# Nanobody design against a bacterial aspartyl protease

Target, a bacterial aspartyl protease (possibly a single domain of it): MGITKVPLLVKNPAKPKKVFFAKFLVDSGATHTVVPSTELKKLGIRPQGTEDFLLADGKIISRKVGTALFEYKGIERGAPVLFGEKGDDLLLGIFTLEALGLSLDPLKRKLYKATLRI

Starting nanobody (VHH): QVQLVESGGGLVQAGGSLRLSCTASGYTSDDYIGAWYRQAPGKERELVAAILYSGEKIYADSVKGRFTISRDNTKNTVSLQMDSLKPEDTAVYYCNAIYDNDGGVDADEFWGQGTQVTVSS

Predicted structure:
């Protein structure tokens, strides 16, 4: 997977004045954006359930999941967020990319605005 | 090629102030994120402050109310005003810049060499 990082703001929809800023590794193989559990707690985002995830090496892990607002270059959208544990990377997953209306061009390693479909 | 040069570090008494400056040379644009990070001995590098593409400012909780980030695009400079300094602010401070390269995914990221800030009690 390419080593491409994108700066994002992460916010709580209920308390949007508090933000978490970090650079996230774009990972088209990940469904959920991964944010450190400690940072989501500081934002006041509560878990809404637990999901199992299959890692690239075949290992299955369980993580808490919630909802966050993500902002990229002034565009703010809600998407599922995974409560990252120690050792987890900060990943930007496909659910957040699609919520922001973005697609990754794998040849140029660039995000572009995707045509919206219904 | 962008090069970042930090200045303004040094030794200061607790309660004092310092102003760090980071000046970019080479290709630059107004569409970038400027940031300051710091690293104390034996610790990981941590974000101190950032000023985003829009001009929105982000601060670590430990420095809110004491530090102020600013940007002067006419001088290609990002500054960090550090007031009410504490011994725990002692670290090497690094300037970081991320320039938009038509999509943001492979944005050009640059780091300065670092400038030492030492706060004595």
């Amino acid at each position: 997977m390419g080593i491409t990082k994108v700066p994002l703001l992460v916010k709580n929809p209920a308390k949007p004045k508090k933000v978490f800023f970090a650079k996230f590794l774009v990972d088209s193989g990940a469904t959920h954006t991964v944010v450190p559990s400690t940072e989501l707690k500081k934002l006041g985002i509560r878990p809404q359930g637990t999901e199992d995830f299959l890692l690239a090496d075949g290992k299955i892990i369980s993580r808490k999941v919630g909802t966050a607002l993500f902002e990229y270059k002034g565009i703010e959208r809600g998407a599922p967020v995974l409560f990252g544990e120690k050792g987890d990377d900060l990943l930007l997953g496909i659910f957040t990319l699609e919520a922001l209306g973005l697609s990754l061009d794998p040849l140029k390693r660039k995000l572009y605005k995707a045509t919206l479909r219904i | 090629q962008v090069q970042l040069v930090e200045s303004g570090g040094g030794l200061v008494q607790a309660g004092g102030s310092l102003r760090l400056s980071c000046t970019a040379s080479g290709y630059t644009s107004d569409d970038y994120i400027g940031a300051w990070y710091r690293q104390a001995p034996g610790k990981e590098r941590e974000l101190v402050a950032a000023i985003l593409y829009s001009g929105e400012k982000i601060y670590a909780d430990s420095v809110k109310g004491r530090f102020t980030i600013s940007r002067d695009n006419t001088k290609n400079t990002v500054s960090l005003q550090m007031d009410s300094l504490k011994p725990e602010d002692t670290a090497v401070y690094y300037c970081n810049a991320i320039y938009d390269n038509d999509g943001g995914v492979d944005a050009d990221e640059f780091w300065g060499q670092g400038t030492q800030v030492t706060v004595s009690s």

The site lies mostly on the target's strands and adjoining loops. It mixes nonpolar and aromatic residues (Pro7, Leu9, Phe21, Tyr72, Leu102) with Glu71 and several lysines, including Lys23, Lys73 and Lys110.

All structures and effects on binding described here are computed predictions, not laboratory measurements. Residues are numbered sequentially along each chain, without an antibody numbering scheme. Each round is compared with the parent sequence, meaning the best design up to that point.

## CDR2 and CDR1: positions 53, 56 and 33

Round 1 makes p.Tyr53His in CDR2, a predicted loss. Histidine keeps an aromatic ring but is smaller and more polar than tyrosine. Neither the starting nanobody nor this variant is placed reliably on the target, so no contacts can explain the difference.

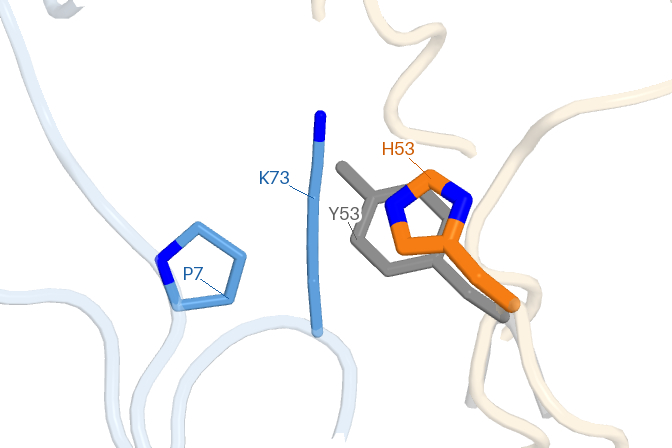
Substitution p.Tyr53His, with the old side chain in gray, the new one in orange, and target Pro7 and Lys73 in blue. These views use one predicted model apiece and draw its polar contacts as dashes; the text follows the consensus of the predictions, so the two can differ.

In round 2, p.Glu56Phe scores below the parent sequence. Exchanging an acid in CDR2 for a nonpolar ring leaves the binding mode unresolved, and the cause of the loss is unknown.

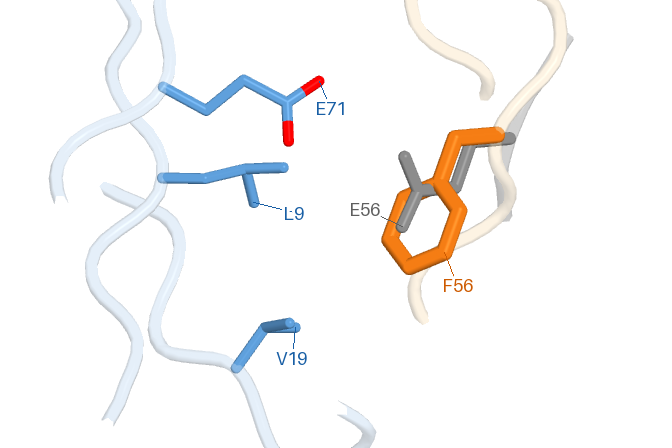
Substitution p.Glu56Phe with target Leu9, Val19 and Glu71.

Round 3 tries p.Tyr53Ile, which comes out behind in the prediction. This branched side chain has neither the ring nor the hydroxyl of tyrosine, and the nanobody's placement stays uncertain.

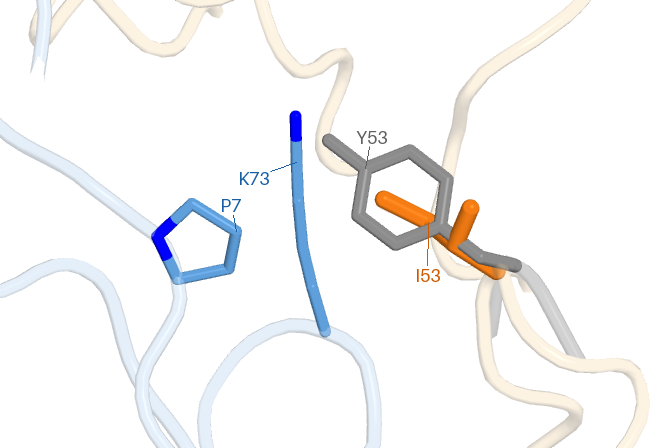
Substitution p.Tyr53Ile with target Pro7 and Lys73.

With p.Tyr53Arg, round 4 gives a predicted loss. A long, positively charged side chain here also yields no dependable complex to interpret, and Tyr53 is retained.

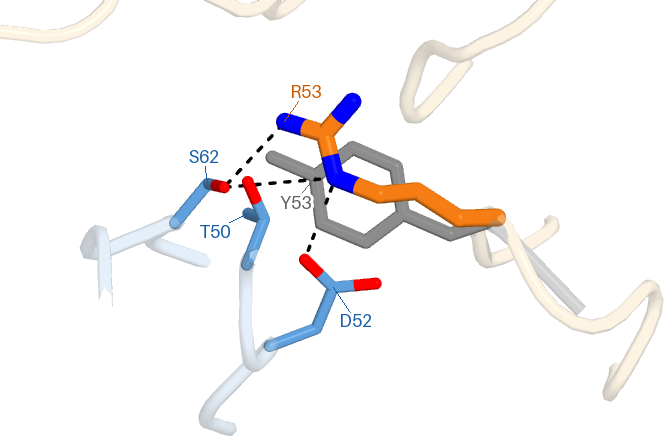
Substitution p.Tyr53Arg with target Thr50, Asp52 and Ser62, the old binder overlaid on the new pose.

Round 5 introduces p.Ile33Arg in CDR1 and scores below the parent sequence. A compact hydrophobic residue becomes a flexible, charged one, again without trustworthy contacts. The starting design remains the parent sequence.

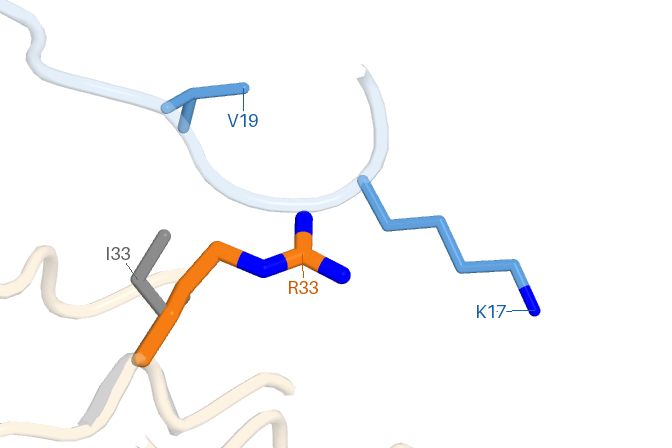
Substitution p.Ile33Arg with target Lys17 and Val19, the old binder overlaid on the new pose.

## CDR3 and CDR2: positions 100, 96, 53 and 98

Round 6 makes p.Asp100Phe in CDR3, a large predicted gain. The nanobody now takes a well-defined position, with Phe100 resting against target Pro7, Tyr72 and Lys73. The proline and tyrosine rings and the hydrocarbon stem of lysine plausibly suit a phenyl ring better than a carboxylate, which is costly to take out of water. The substitution is carried forward.

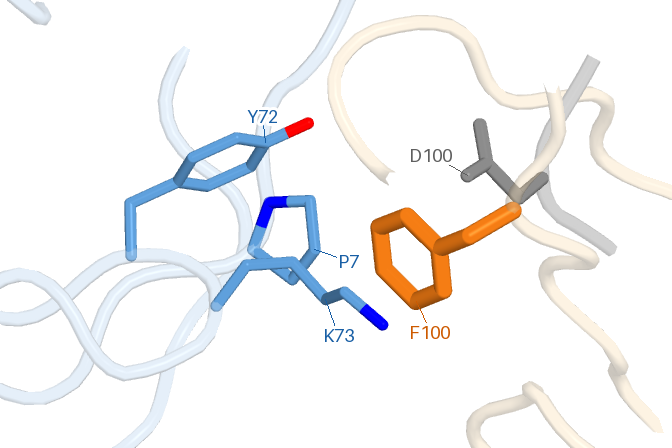
Substitution p.Asp100Phe with target Pro7, Tyr72 and Lys73.

In round 7, p.Asn96Thr at the base of CDR3 scores far below the new parent sequence. Asn96 hydrogen-bonds to target Lys23, whereas the threonine variant can no longer be placed with confidence. Threonine's branching near the backbone may disturb the base of the loop, but the contacts cannot separate that possibility from loss of the bond.

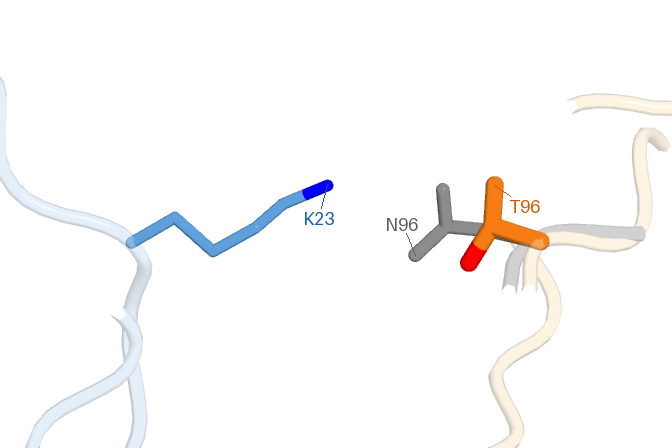
Substitution p.Asn96Thr with target Lys23, the variant overlaid on the earlier design's pose.

Round 8, p.Tyr53Asn, comes out far behind in the prediction. Tyr53 lies against target Lys73 and hydrogen-bonds to its backbone; with asparagine, the whole binding mode becomes uncertain. Asparagine can also donate a hydrogen bond, but it probably lacks the reach and flat surface this position needs.

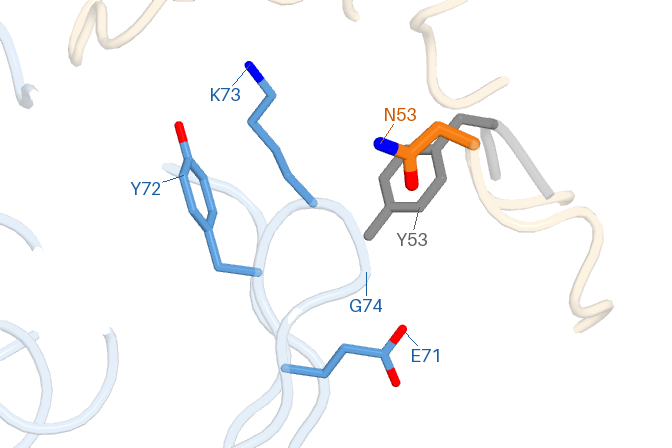
Substitution p.Tyr53Asn with target Glu71, Tyr72, Lys73 and Gly74.

Round 9 brings p.Ile98Phe in CDR3 and scores above the parent sequence. Ile98 contacts target Ile3, Pro7 and Lys23, and Phe98 keeps Pro7 and Lys23. Further along the loop, the backbone of binder Gly104 gains a hydrogen bond to target Lys73, and binder Val105 settles against target Leu102 and Lys113.

Binder Tyr37 and Asn96 meanwhile lose their hydrogen bonds to target Lys23, so the Asn96 bond alone is unlikely to explain round 7. The larger ring may help by changing how CDR3 is seated. Phe98 joins Phe100 in the parent sequence.

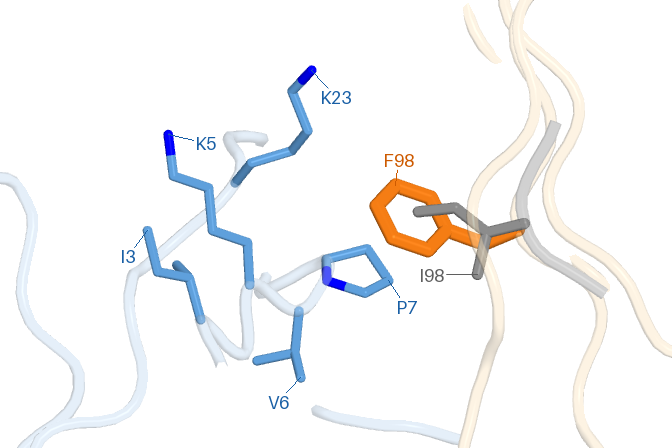
Substitution p.Ile98Phe with target Ile3, Lys5, Val6, Pro7 and Lys23.

For p.Phe100Arg, round 10 returns a large predicted loss. Phe100 sits against target Tyr72 and Lys73, while the arginine variant docks differently, with Arg100 hydrogen-bonding to the side chain and backbone of target Thr50. Both aspartate and arginine fare far worse than phenylalanine here, which suggests that this spot prefers a nonpolar ring to either charge.

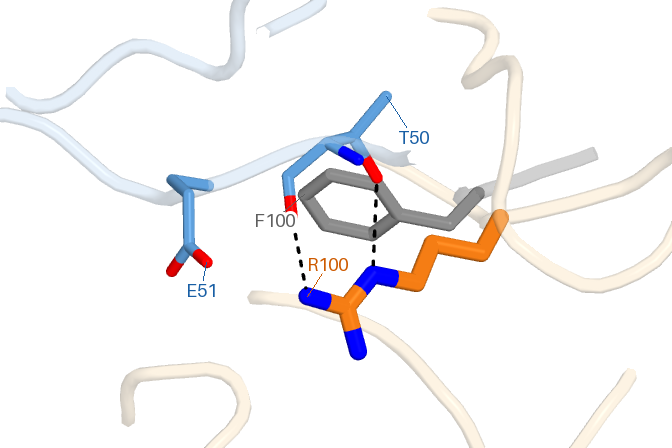
Substitution p.Phe100Arg with target Thr50 and Glu51, the old binder overlaid on the new pose.

## Around target Lys110 and Lys73

Round 11 tests p.Asp106Ser in CDR3, which scores about level with the parent sequence. Asp106 lies against target Lys110 and forms a salt bridge with it, whereas serine only grazes target Tyr72, Lys110 and Leu111. Binder Gly104 also loses its bond to target Lys73, and binder Val105 loses contact with target Tyr72 and Leu102.

The contacts do not explain why these losses cost so little, although salt bridges exposed to water often contribute only modestly. Asp106 stays.

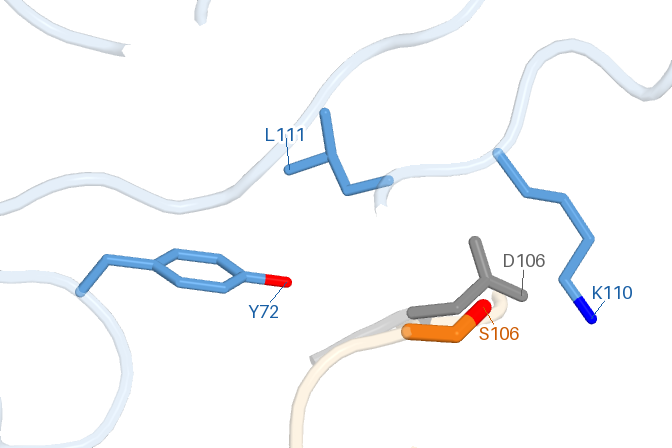
Substitution p.Asp106Ser with target Tyr72, Lys110 and Leu111.

In round 12, p.Tyr53Phe is a predicted loss. In the current parent sequence, Tyr53 hydrogen-bonds to the backbone of target Lys73 and Gly74. Phenylalanine preserves the packing against Lys73 but loses those bonds, and binder Val105 parts from target Tyr72. Since the substitution removes only the hydroxyl, a polar group on this ring appears to matter.

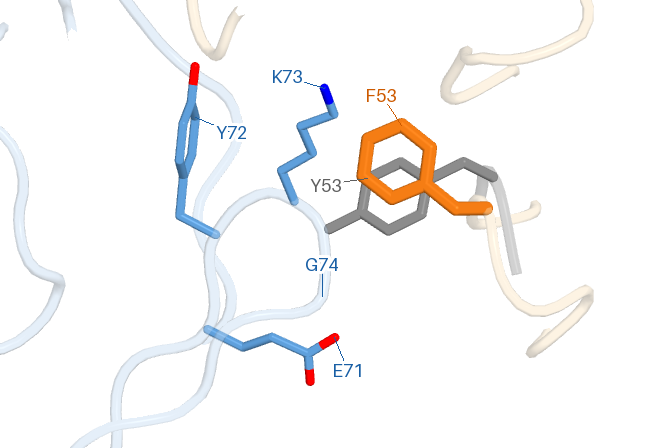
Substitution p.Tyr53Phe with target Glu71, Tyr72, Lys73 and Gly74.

Round 13 combines p.Gly103Ala and p.Gly104Asn in CDR3, and the pair comes out behind in the prediction. Gly103 brushes target Lys73 and the Gly104 backbone hydrogen-bonds to it, but neither replacement holds a consistent target contact. Binder Val105 also leaves target Tyr72 and Leu102.

Much the same contacts disappear without penalty in round 11, so they are an incomplete explanation. The loop may need backbone angles that glycine adopts most easily, though the effects of the two substitutions cannot be separated.

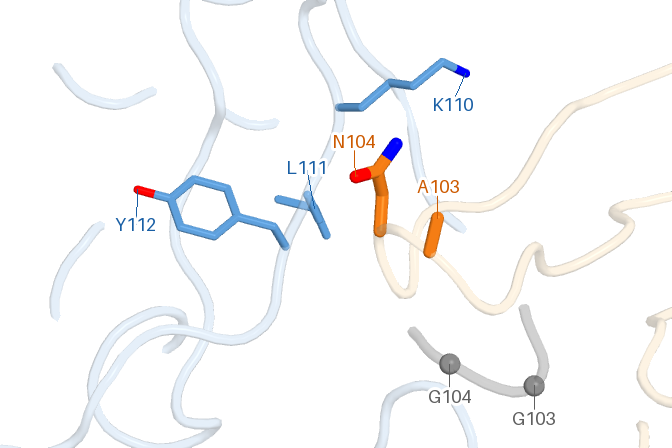
Substitutions p.Gly103Ala and p.Gly104Asn with target Lys110, Leu111 and Tyr112, the old binder overlaid on the new pose.

Round 14 combines p.Tyr53Trp and p.Ile58Val in CDR2, and the pair comes out ahead in the prediction. Trp53 trades tyrosine's bonds to the target backbone for a hydrogen bond to target Glu71, and its packing extends from Lys73 to Leu9, Glu71 and Tyr72. The shorter Val58 keeps contact with target Phe21 but no longer reaches Val19, while binder Val105 loses its packing against target Tyr72.

The broad indole ring with its NH donor is a plausible source of the gain, but neither substitution is tested alone. Both are carried forward.

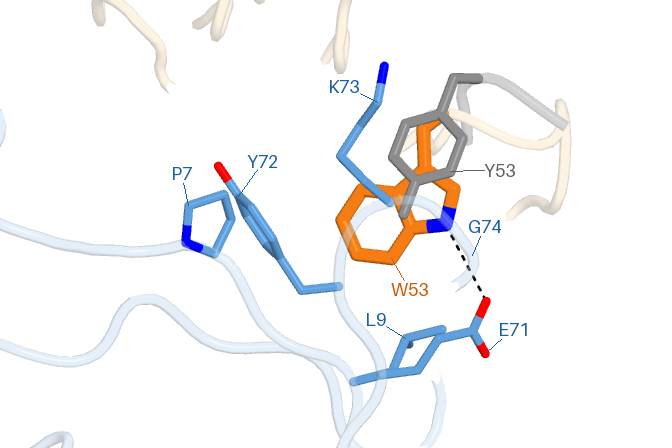
Substitution p.Tyr53Trp with target Pro7, Leu9, Glu71, Tyr72, Lys73 and Gly74.

## Around target Phe21 and Leu102

Round 15 makes p.Ile33Tyr in CDR1 and scores far below the parent sequence. Tyrosine keeps isoleucine's contacts with target Pro7 and Phe21 and adds a hydrogen bond to the backbone of target Lys73, while binder Val105 gains contact with target Leu111. However, binder Trp53 loses its packing against target Leu9 and Glu71, along with its bond to Glu71. The bulkier residue seems to make its new contact at the expense of Trp53.

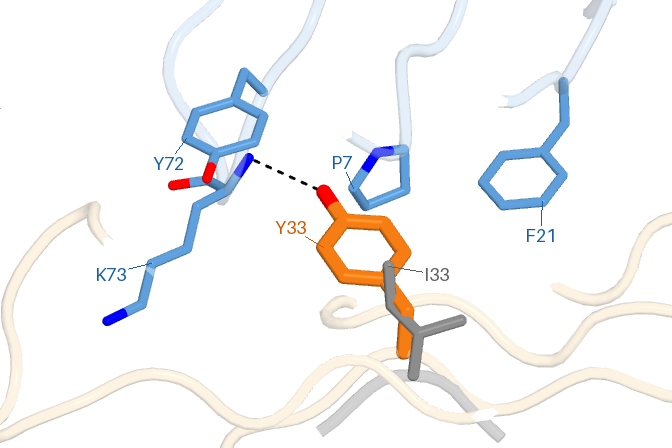
Substitution p.Ile33Tyr with target Pro7, Phe21, Tyr72 and Lys73.

In round 16, p.Val105Phe in CDR3 gives a predicted loss. Both residues hydrogen-bond through their backbone to target Tyr72 and lie against target Leu102 and Lys113. Phenylalanine reaches target Ile75 but gives up Tyr112. Compact valine may fit this space better, although such similar contacts leave the cause unclear.

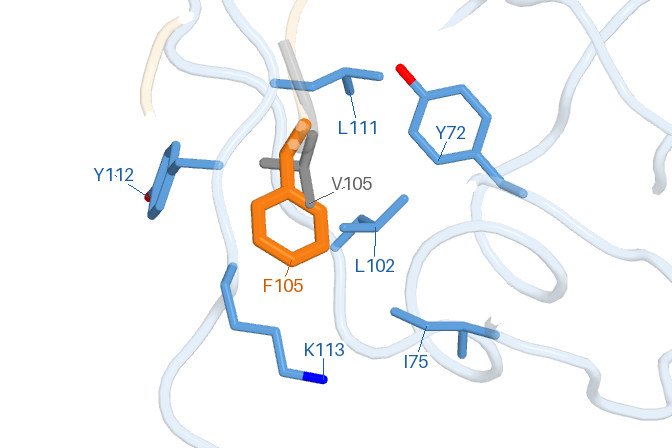
Substitution p.Val105Phe with target Tyr72, Ile75, Leu102, Leu111, Tyr112 and Lys113.

## The whole interface

The best design is the one from round 14, carrying p.Tyr53Trp, p.Ile58Val, p.Ile98Phe and p.Asp100Phe. It scores far above the starting nanobody, and its interface is predicted with confidence.

Final sequence: QVQLVESGGGLVQAGGSLRLSCTASGYTSDDYIGAWYRQAPGKERELVAAILWSGEKVYADSVKGRFTISRDNTKNTVSLQMDSLKPEDTAVYYCNAFYFNDGGVDADEFWGQGTQVTVSS

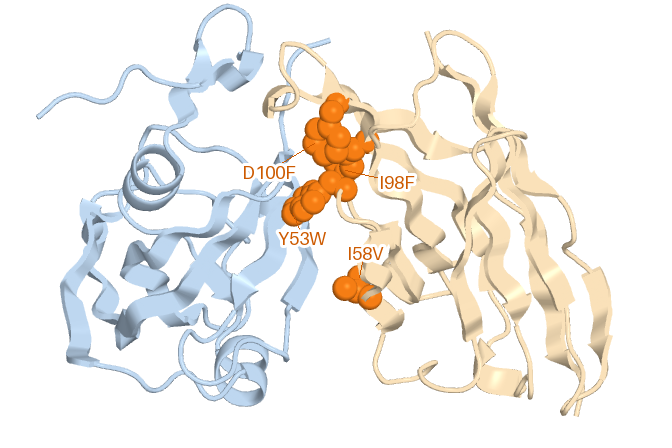
The final complex, with the target in pale blue, the binder in pale orange and the side chains that differ from the start as orange spheres.

The predictions favor aromatic side chains over the target surface formed by Pro7, Leu9, Tyr72 and the nearby lysines. Phenylalanine at binder position 100 has the strongest support, and phenylalanine at 98 adds a further predicted gain. Position 53 does best with a large aromatic residue that can donate a hydrogen bond: tyrosine, or tryptophan as tested alongside Val58.

Around these rings, the modelled interface uses smaller nonpolar residues. Binder Ile33, Ala50, Leu52 and Val58 cover target Phe21, and binder Val105 fits against target Leu102, Tyr112 and Lys113. Acidic binder residues pair with the target's lysines: Asp31 with Lys73, Asp61 with Lys42, Asp102 with Lys110 and Glu109 with Lys23. Their individual value is untested, and removing the earlier Asp106 salt bridge makes little predicted difference.

The predictions disfavor a charge at binder position 100, arginine or tyrosine at 33, and phenylalanine at 56 or 105. At 53, they disfavor side chains that lack either a large aromatic surface or a hydrogen-bond donor. In CDR3, they also favor keeping Asn96 and the Gly103–Gly104 pair, possibly because these residues shape the loop that presents the contacting side chains.